Designing a minibinder against a Leptospira acetyltransferase

The target is an acetyltransferase (GNAT) domain protein from Leptospira.

Target sequence: MDPKIKIRLQDPETNSAILMMDALWKEIQSRYGFQAPNPMKGEYFKGPRYGFWIAELDNRPIGSIAITPWNDSIAELDVMYVNSEFRGTGLASKLINESELFAKQNGFKSIRLRAGAPQPEALRFYEKHGYTRIDSFGKWASDETAWCYEKSI

Starting binder sequence: DEEREKLIEKLEKAIQELFEKERENESKGDEEAKEEEREMLREIWHVIRPLFAASGDSFFVLI

Folding the sequences together gives this model.
């Protein structure tokens, strides 16, 4: 990873956070050929025991990750995005490590995330970081296309 | 392609429902309203994830 890249905890309502959520949404729309207003708001990632990180290179935001409480003991990992120019550089690993440290420091016992149907590389990434597959949770618990992962911290 | 189009329709509906809920909750401004809206955002992410898997995209764009 470029040593000039800085990862900082940020207010999710800042311009940098808005840019990252917009970049994520634009990539989704472009890749899947649809147009819809961006449903993400910074306020959804702001609150007690919430965390939002921005990776920057020369003050340009290039990646993000969020931790939001699922309940008192479980955090949820959210809005993971890395600019395509910086994929495969170790940036995603640095972002997830920062979020995990925060979750542990704030009293969470585990982190959960939801992924789509398995992609070998995505599965390998989360497994490399100590995540294991669990039963789906929440409203969509019976949907076999939704893969859920959890790590004890 | 037909499965993809159905997913996009589900996605558009879910987003519209979130915006309608946000309009209904505009005067409330409490934590229950915010939590309800966050849960609806999770539903949107659930609908999106199969599109990512079908394209072979990595976790970098998953939520």
């Amino acid at each position: 990873m470029d040593p000039k890249i800085k990862i900082r905890l940020q207010d999710p309502e800042t311009n940098s956070a808005i840019l990252m959520m917009d970049a994520l949404w634009k990539e989704i729309q472009s890749r899947y050929g649809f147009q819809a207003p961006n449903p993400m708001k910074g306020e959804y990632f702001k609150g007690p025991r919430y965390g939002f990180w921005i990776a920057e290179l020369d003050n340009r935001p290039i990646g993000s990750i969020a931790i939001t409480p699922w309940n008192d003991s479980i955090a949820e990992l959210d809005v993971m995005y890395v600019n395509s120019e910086f994929r495969g550089t170790g940036l995603a690993s640095k972002l997830i490590n920062e979020s995990e440290l925060f979750a542990k420091q704030n009293g969470f016992k585990s982190i959960r995330l939801r992924a789509g149907a398995p992609q070998p590389e995505a599965l390998r990434f989360y497994e490399k970081h100590g995540y294991t597959r669990i039963d789906s949770f929440g409203k969509w618990a019976s949907d076999e296309t939704a893969w859920c992962y959890e790590k004890s911290i | 392609d037909e499965e993809r189009e159905k997913l996009i329709e589900k996605l558009e509906k879910a987003i519209q429902e979130l915006f309608e809920k946000e309009r209904e909750n505009e005067s409330k401004g409490d934590e229950e309203a915010k939590e309800e809206e966050r849960e609806m955002l999770r539903e949107i992410w659930h609908v999106i994830r199969p599109l990512f898997a079908a394209s072979g995209d990595s976790f970098f764009v998953l939520i």

All structures here are predictions, and each binding outcome is computed from them rather than measured.

Problem: What happens when binder phenylalanine 52 is changed to alanine, in the second helix?

Solution: Predicted affinity rises sharply, and this design becomes the parent, on which further changes are made. Phe52 lies against target Ile28 and Tyr32, whereas Ala52 touches only Tyr32. In the binder's tail loop, Phe59 now reaches target Arg31 and Phe60 reaches target Ala122. The ring may have been too bulky for the binder to settle beside this target helix.

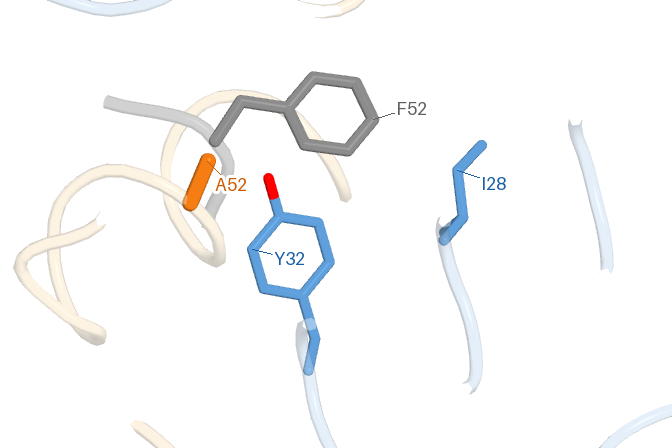
Binder phenylalanine 52 to alanine, with the old side chain in gray, the new one in orange, and target Ile28 and Tyr32 in blue. Here and below, any dashes link polar atoms that lie close in one sampled model; only those that persist from model to model count as bonds in the text.

Problem: What follows from changing phenylalanine 19 to glutamine in the binder's first helix, with valine 61 to leucine and leucine 62 to phenylalanine in its tail?

Solution: Predicted binding is stronger, and all three changes pass into the parent. Gln19 keeps the contact with target Pro37 but loses Pro39. Val61 only grazes the target, while Leu61 rests on target Arg31 and hydrogen-bonds through its backbone to Arg87. Binder residue 62 moves from target Met80 and Tyr126 to Leu24 and Ile28. A better-seated tail could explain the gain, though no single change can be credited.

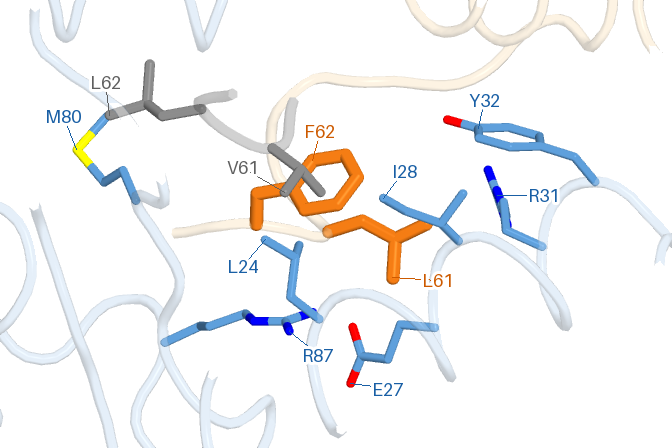
Binder leucine 62 to phenylalanine and valine 61 to leucine near target Leu24, Ile28, Arg31 and Arg87, with the old binder laid onto the new pose.

Problem: How does the binder respond to glutamate 43 to leucine and arginine 49 to phenylalanine in the second helix, plus isoleucine 63 to valine at the tail's tip?

Solution: Predicted affinity falls, so the parent stays. Leu43 still touches target Trp140 but cannot form the glutamate's salt bridge to target Lys139. Phe49 removes a positive charge beside target Arg114 and adds contact with Ala146. Val63 gives up the isoleucine's packing against target Met80, Ala92 and Phe125. The lost salt bridge or tail packing may outweigh any relief from repulsion.

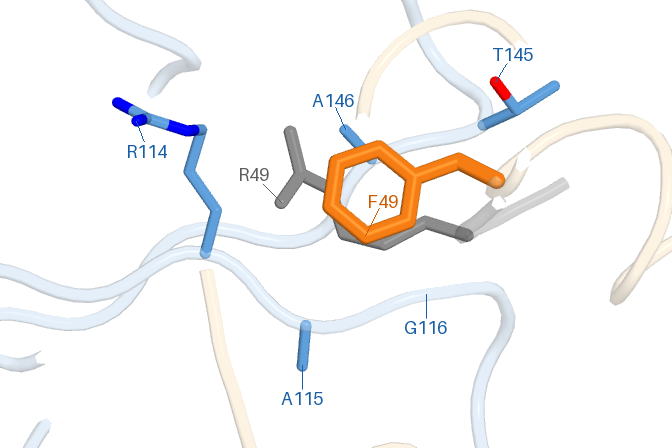
Binder arginine 49 to phenylalanine beside target Arg114, Ala115, Gly116 and Ala146.

Problem: What is the effect of glutamate 37 to aspartate, in the binder's second helix?

Solution: The predicted effect is strongly negative, and the change is dropped. Both acids sit near the like-charged target Glu43 and touch target Tyr44, but only glutamate hydrogen-bonds to that tyrosine. Binder Arg38 also loses its hydrogen bond to the backbone of target Lys46. One carbon shorter, aspartate seems to keep the cost of the charge without the reach to make the bond.

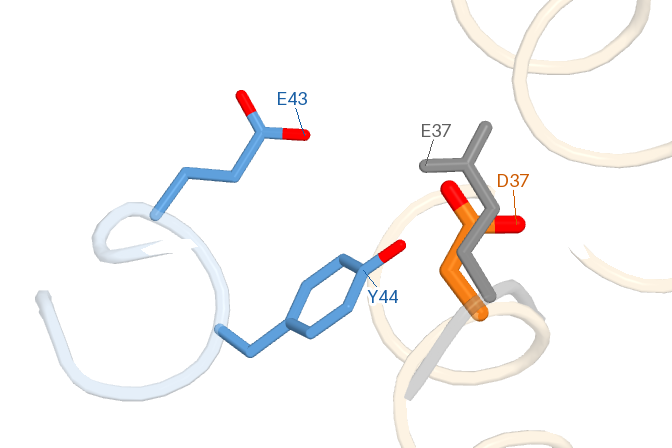
Binder glutamate 37 to aspartate beside target Glu43 and Tyr44.

Problem: This step changes binder arginine 4 to glutamine in the first helix, leucine 41 to glycine in the second, and phenylalanine 62 to tyrosine. What results?

Solution: Predicted binding is much weaker, and the parent is kept. In the parent, Arg4 hydrogen-bonds to the backbone of target Tyr32, Leu41 sits against target Pro39 and Tyr44, and Phe62 meets target Leu24 and Ile28. The variant cannot be placed reliably on the target, so its contacts are unknown. Glycine is a plausible culprit, since it removes a nonpolar side chain and tends to loosen helices, but the other changes may contribute.

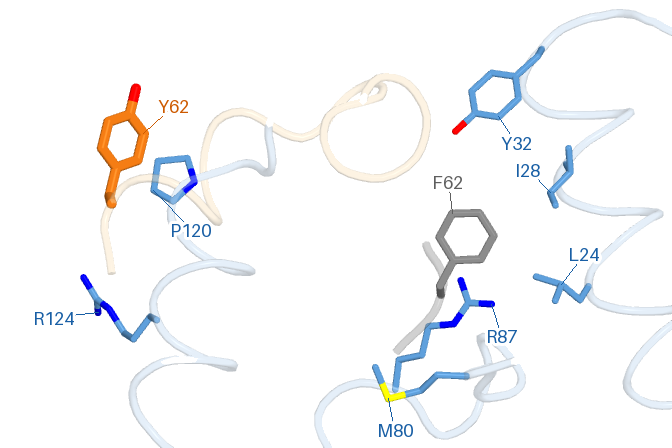
Binder phenylalanine 62 to tyrosine near target Leu24, Ile28 and Met80, with the variant laid onto the parent's pose.

Problem: What does phenylalanine 59 to tyrosine do in the binder's tail?

Solution: Predicted affinity is about the same, and the parent stays. Phe59 just brushes target Gln119, whereas Tyr59 lies against target Ala115 and Gly116. New contacts from a probably flexible loop appear to be worth little here.

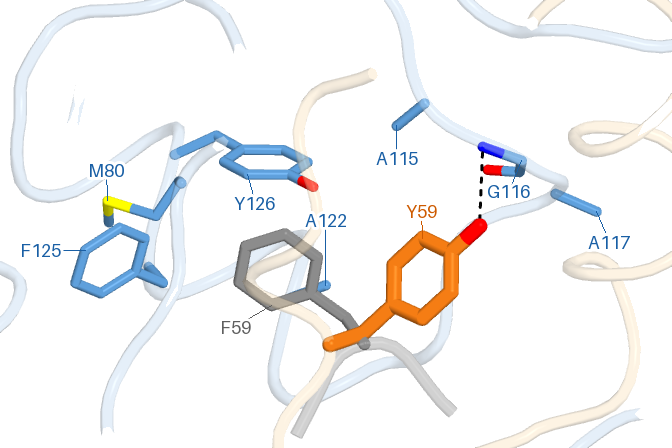
Binder phenylalanine 59 to tyrosine near target Ala115, Gly116 and Ala117.

Problem: How does the design fare with binder leucine 41 to tryptophan?

Solution: It is expected to be a far weaker binder and is set aside. Trp41 keeps target Pro39 and Tyr44 and also reaches Met40 and Phe45. Around it, however, binder Leu18 leaves target Pro39, and binder Glu37 and Arg38 lose their hydrogen bonds to target Tyr44. The large ring probably pushes its neighbors out of position.

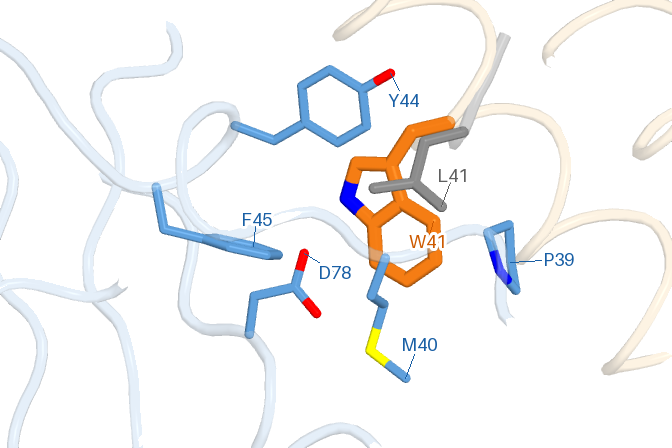
Binder leucine 41 to tryptophan among target Pro39, Met40, Tyr44 and Phe45.

Problem: What comes of arginine 38 to phenylalanine together with proline 50 to arginine, both in the binder's second helix?

Solution: Predicted affinity is higher, and this design is the new parent. Arg38 hydrogen-bonds to target Tyr50 and the backbone of Tyr44 and Lys46; Phe38 instead nestles against target Tyr44, Phe45 and Thr68. Pro50 has no consistent contact, and Arg50 only skims target Asp143 and Thr145. Binder Arg42 gains a salt bridge to target Glu76, while also nearing target Arg114. An aromatic ring may suit this largely aromatic patch, and removing proline may steady the helix, but this step cannot separate the two.

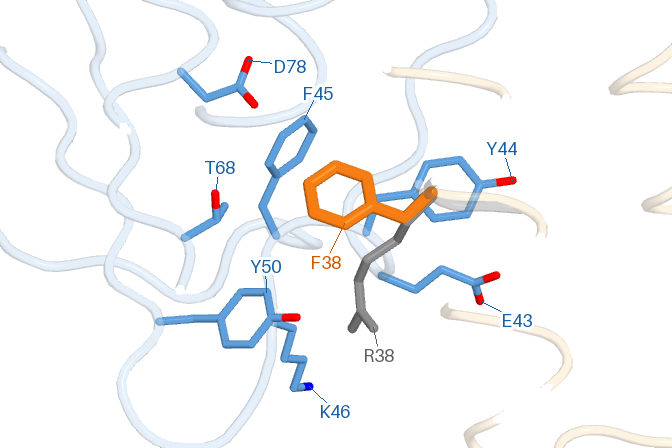
Binder arginine 38 to phenylalanine near target Tyr44, Phe45, Tyr50 and Thr68.

Problem: Suppose the binder takes glutamate 12 to tyrosine and glutamate 22 to serine in the first helix, with arginine 49 to lysine. What happens?

Solution: Predicted binding is essentially unchanged, and none of these is kept. Tyr12 leans on target Phe34 and Ala36, where the glutamate made only glancing contact. Binder residue 22 switches its hydrogen bond from target Tyr44 to Lys41. Lys49 loses target Ala115 and still holds a positive charge near Arg114. These exchanges may be minor, or they may cancel.

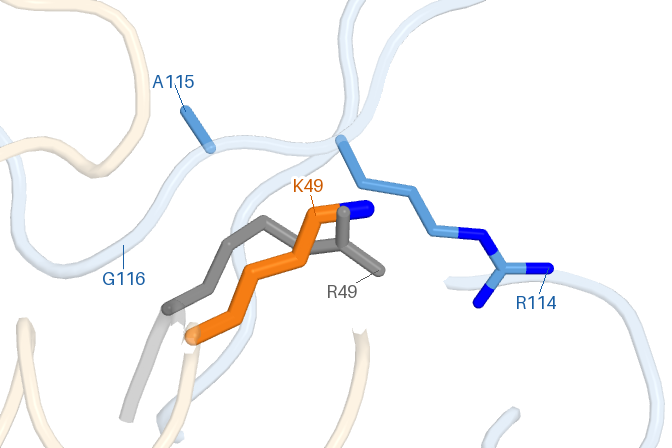
Binder arginine 49 to lysine beside target Arg114, Ala115 and Gly116.

Problem: What about binder leucine 18 to glutamine in the first helix, histidine 46 to glutamine in the second, and phenylalanine 62 to leucine?

Solution: The predicted effect is neutral, so the parent stands. Gln18 stays on target Pro39 and adds a hydrogen bond to its backbone. Like the histidine, Gln46 touches target Trp140 and hydrogen-bonds to Asp143, and it bonds to Thr145 as well. Leu62 keeps target Met80 and adds Leu77 and Leu113, but binder Arg42 loses its salt bridge to target Glu76. The glutamines seem able to fill the roles of the residues they replace.

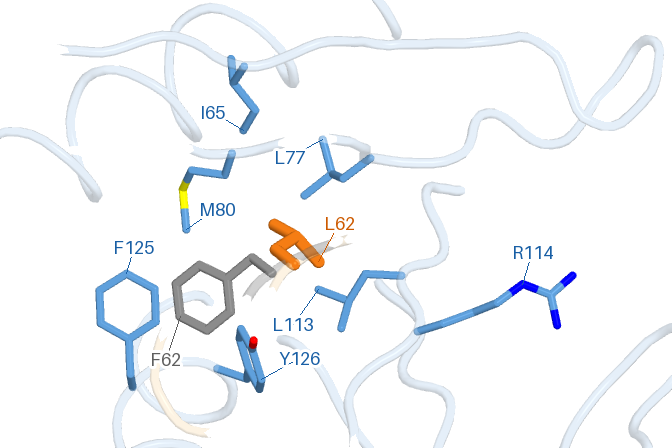
Binder phenylalanine 62 to leucine near target Leu77, Met80 and Leu113.

Problem: How does the binder fare with alanine 53 to tyrosine, late in the second helix, and phenylalanine 62 to tryptophan?

Solution: Predicted affinity hardly moves, and the parent is retained. Tyr53 rests on target Ala117, which the alanine scarcely reaches. Trp62 leaves target Met80 for Arg87 and forms a backbone hydrogen bond with target Val82. The tail's shifting partners suggest that position 62 has no single well-defined pocket.

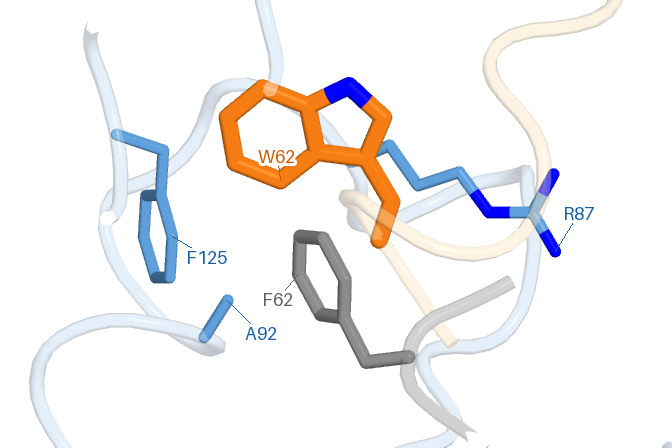
Binder phenylalanine 62 to tryptophan near target Arg87, Ala92 and Phe125, with the old binder laid onto the new pose.

Problem: What follows from binder leucine 41 to isoleucine?

Solution: Predicted affinity is lower, so leucine stays. Ile41 holds on to target Tyr44 but loses Pro39. The side chains are equal in size, but isoleucine branches closer to the backbone. Taken with the tryptophan result, this suggests that the site selects for shape as well as nonpolar character.

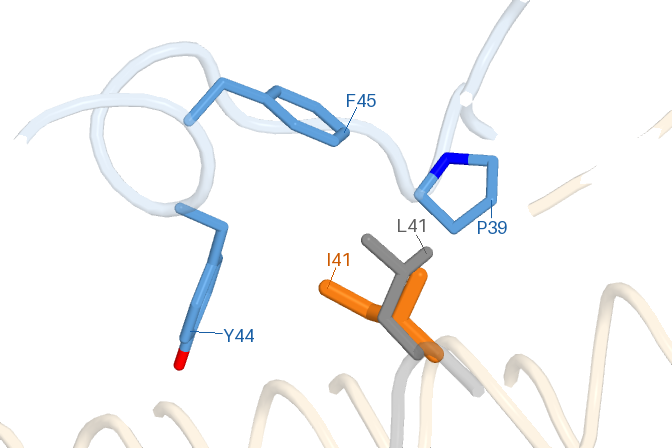
Binder leucine 41 to isoleucine beside target Pro39, Tyr44 and Phe45.

Problem: This step combines binder leucine 11 to methionine in the first helix, arginine 42 to phenylalanine in the second, and aspartate 57 to glutamate in the tail. What is the outcome?

Solution: Predicted affinity falls steeply, and the changes are discarded. Met11 keeps the contact with target Phe34. Phe42 stays against target Trp140 but loses Trp70 and the salt bridge to Glu76. Glu57 retains the salt bridge to target Arg31 but loses the aspartate's hydrogen bonds to target Tyr32 and Gln119. The polar losses at positions 42 and 57 are the likeliest causes, in unknown proportion.

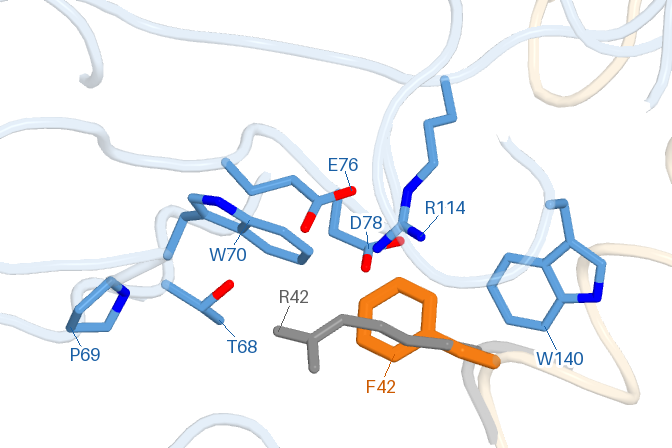
Binder arginine 42 to phenylalanine among target Trp70, Glu76, Arg114 and Trp140.

Problem: What happens with binder arginine 49 to glycine and phenylalanine 62 to methionine?

Solution: The design is expected to bind about as well as the parent, which stays. Gly49 gives up packing against target Arg114 and Ala115, but also removes the like charge beside Arg114. Met62 touches target Met80, as the phenylalanine does. Arg49 may contribute little overall, with its packing offset by repulsion.

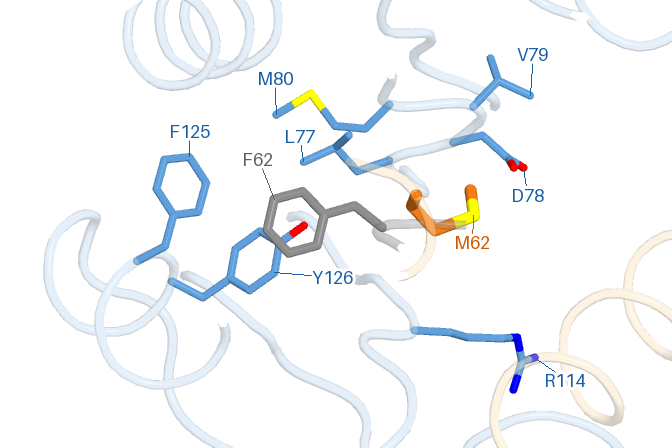
Binder phenylalanine 62 to methionine near target Leu77, Val79 and Met80.

Problem: What does glutamate 39 to phenylalanine do in the binder's second helix?

Solution: Predicted binding stays level, and the change is not carried forward. Glu39 sits at the fringe of target Lys139 and Trp140, and Phe39 makes closer contact with that lysine. Binder Arg49 meanwhile loses target Ala115. A ring at this edge may bury too little surface to matter.

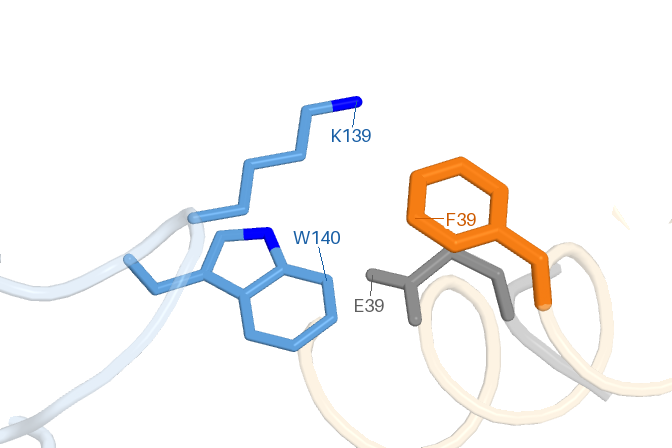
Binder glutamate 39 to phenylalanine beside target Lys139 and Trp140.

Problem: How does the design respond to binder arginine 50 to histidine?

Solution: Predicted affinity is much as before, so the parent remains. His50 packs against and hydrogen-bonds to target Asp143 and Thr145, which the arginine only grazes. The contacts do not explain why this brings no gain.

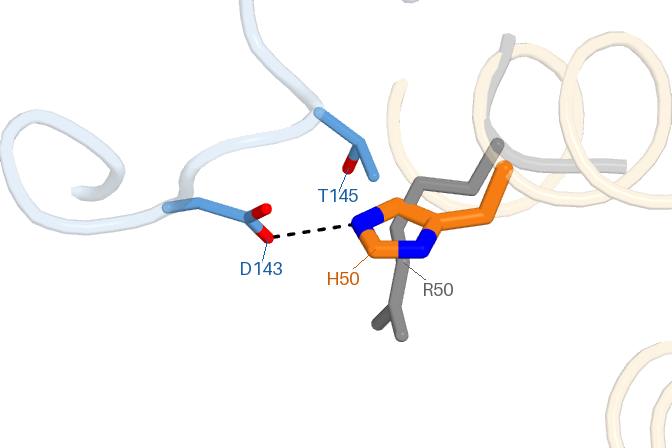
Binder arginine 50 to histidine beside target Asp143 and Thr145.

The best design overall is expected to be a far stronger binder than the starting one, and its interface is predicted with confidence. It carries phenylalanine 19 to glutamine, arginine 38 to phenylalanine, proline 50 to arginine, phenylalanine 52 to alanine, valine 61 to leucine and leucine 62 to phenylalanine.

Final binder sequence: DEEREKLIEKLEKAIQELQEKERENESKGDEEAKEEEFEMLREIWHVIRRLAAASGDSFFLFI

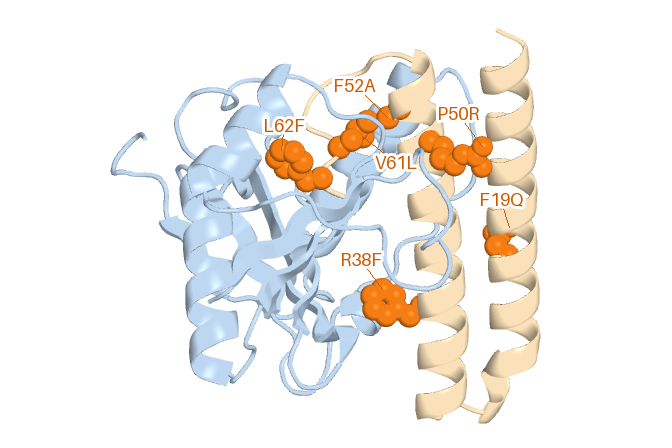
The whole final complex, with the target in pale blue, the binder in pale orange, and side chains that differ from the start as orange spheres.

The predictions favor a binder whose second helix fits closely against the target. The clearest evidence comes from single changes: a small alanine at position 52 beside target Tyr32, a leucine at 41 spanning target Pro39 and Tyr44, and a glutamate at 37 long enough to hydrogen-bond to that Tyr44. With less certainty, combined changes favor phenylalanine at binder position 38, a residue other than proline at 50, and charge pairing of binder Arg42, Glu43 and Asp57 with target Glu76, Lys139 and Arg31, respectively.

Nonpolar binder residues Ile8, Leu11, Ile15, Ile44, Trp45 and Ile48 cover target Trp25, Ile28, Phe34, Pro39 and Met40 in the model, though none is tested alone. Binder position 46 appears to accept either histidine or glutamine as a partner for target Asp143, and positions 39, 49, 59 and 62 tolerate some substitution without predicted gain. The predictions argue against a bulky ring at 52, a larger or differently branched side chain at 41, a shorter acid at 37 and, more tentatively, trading the salt bridges at 42 and 43 for nonpolar contact.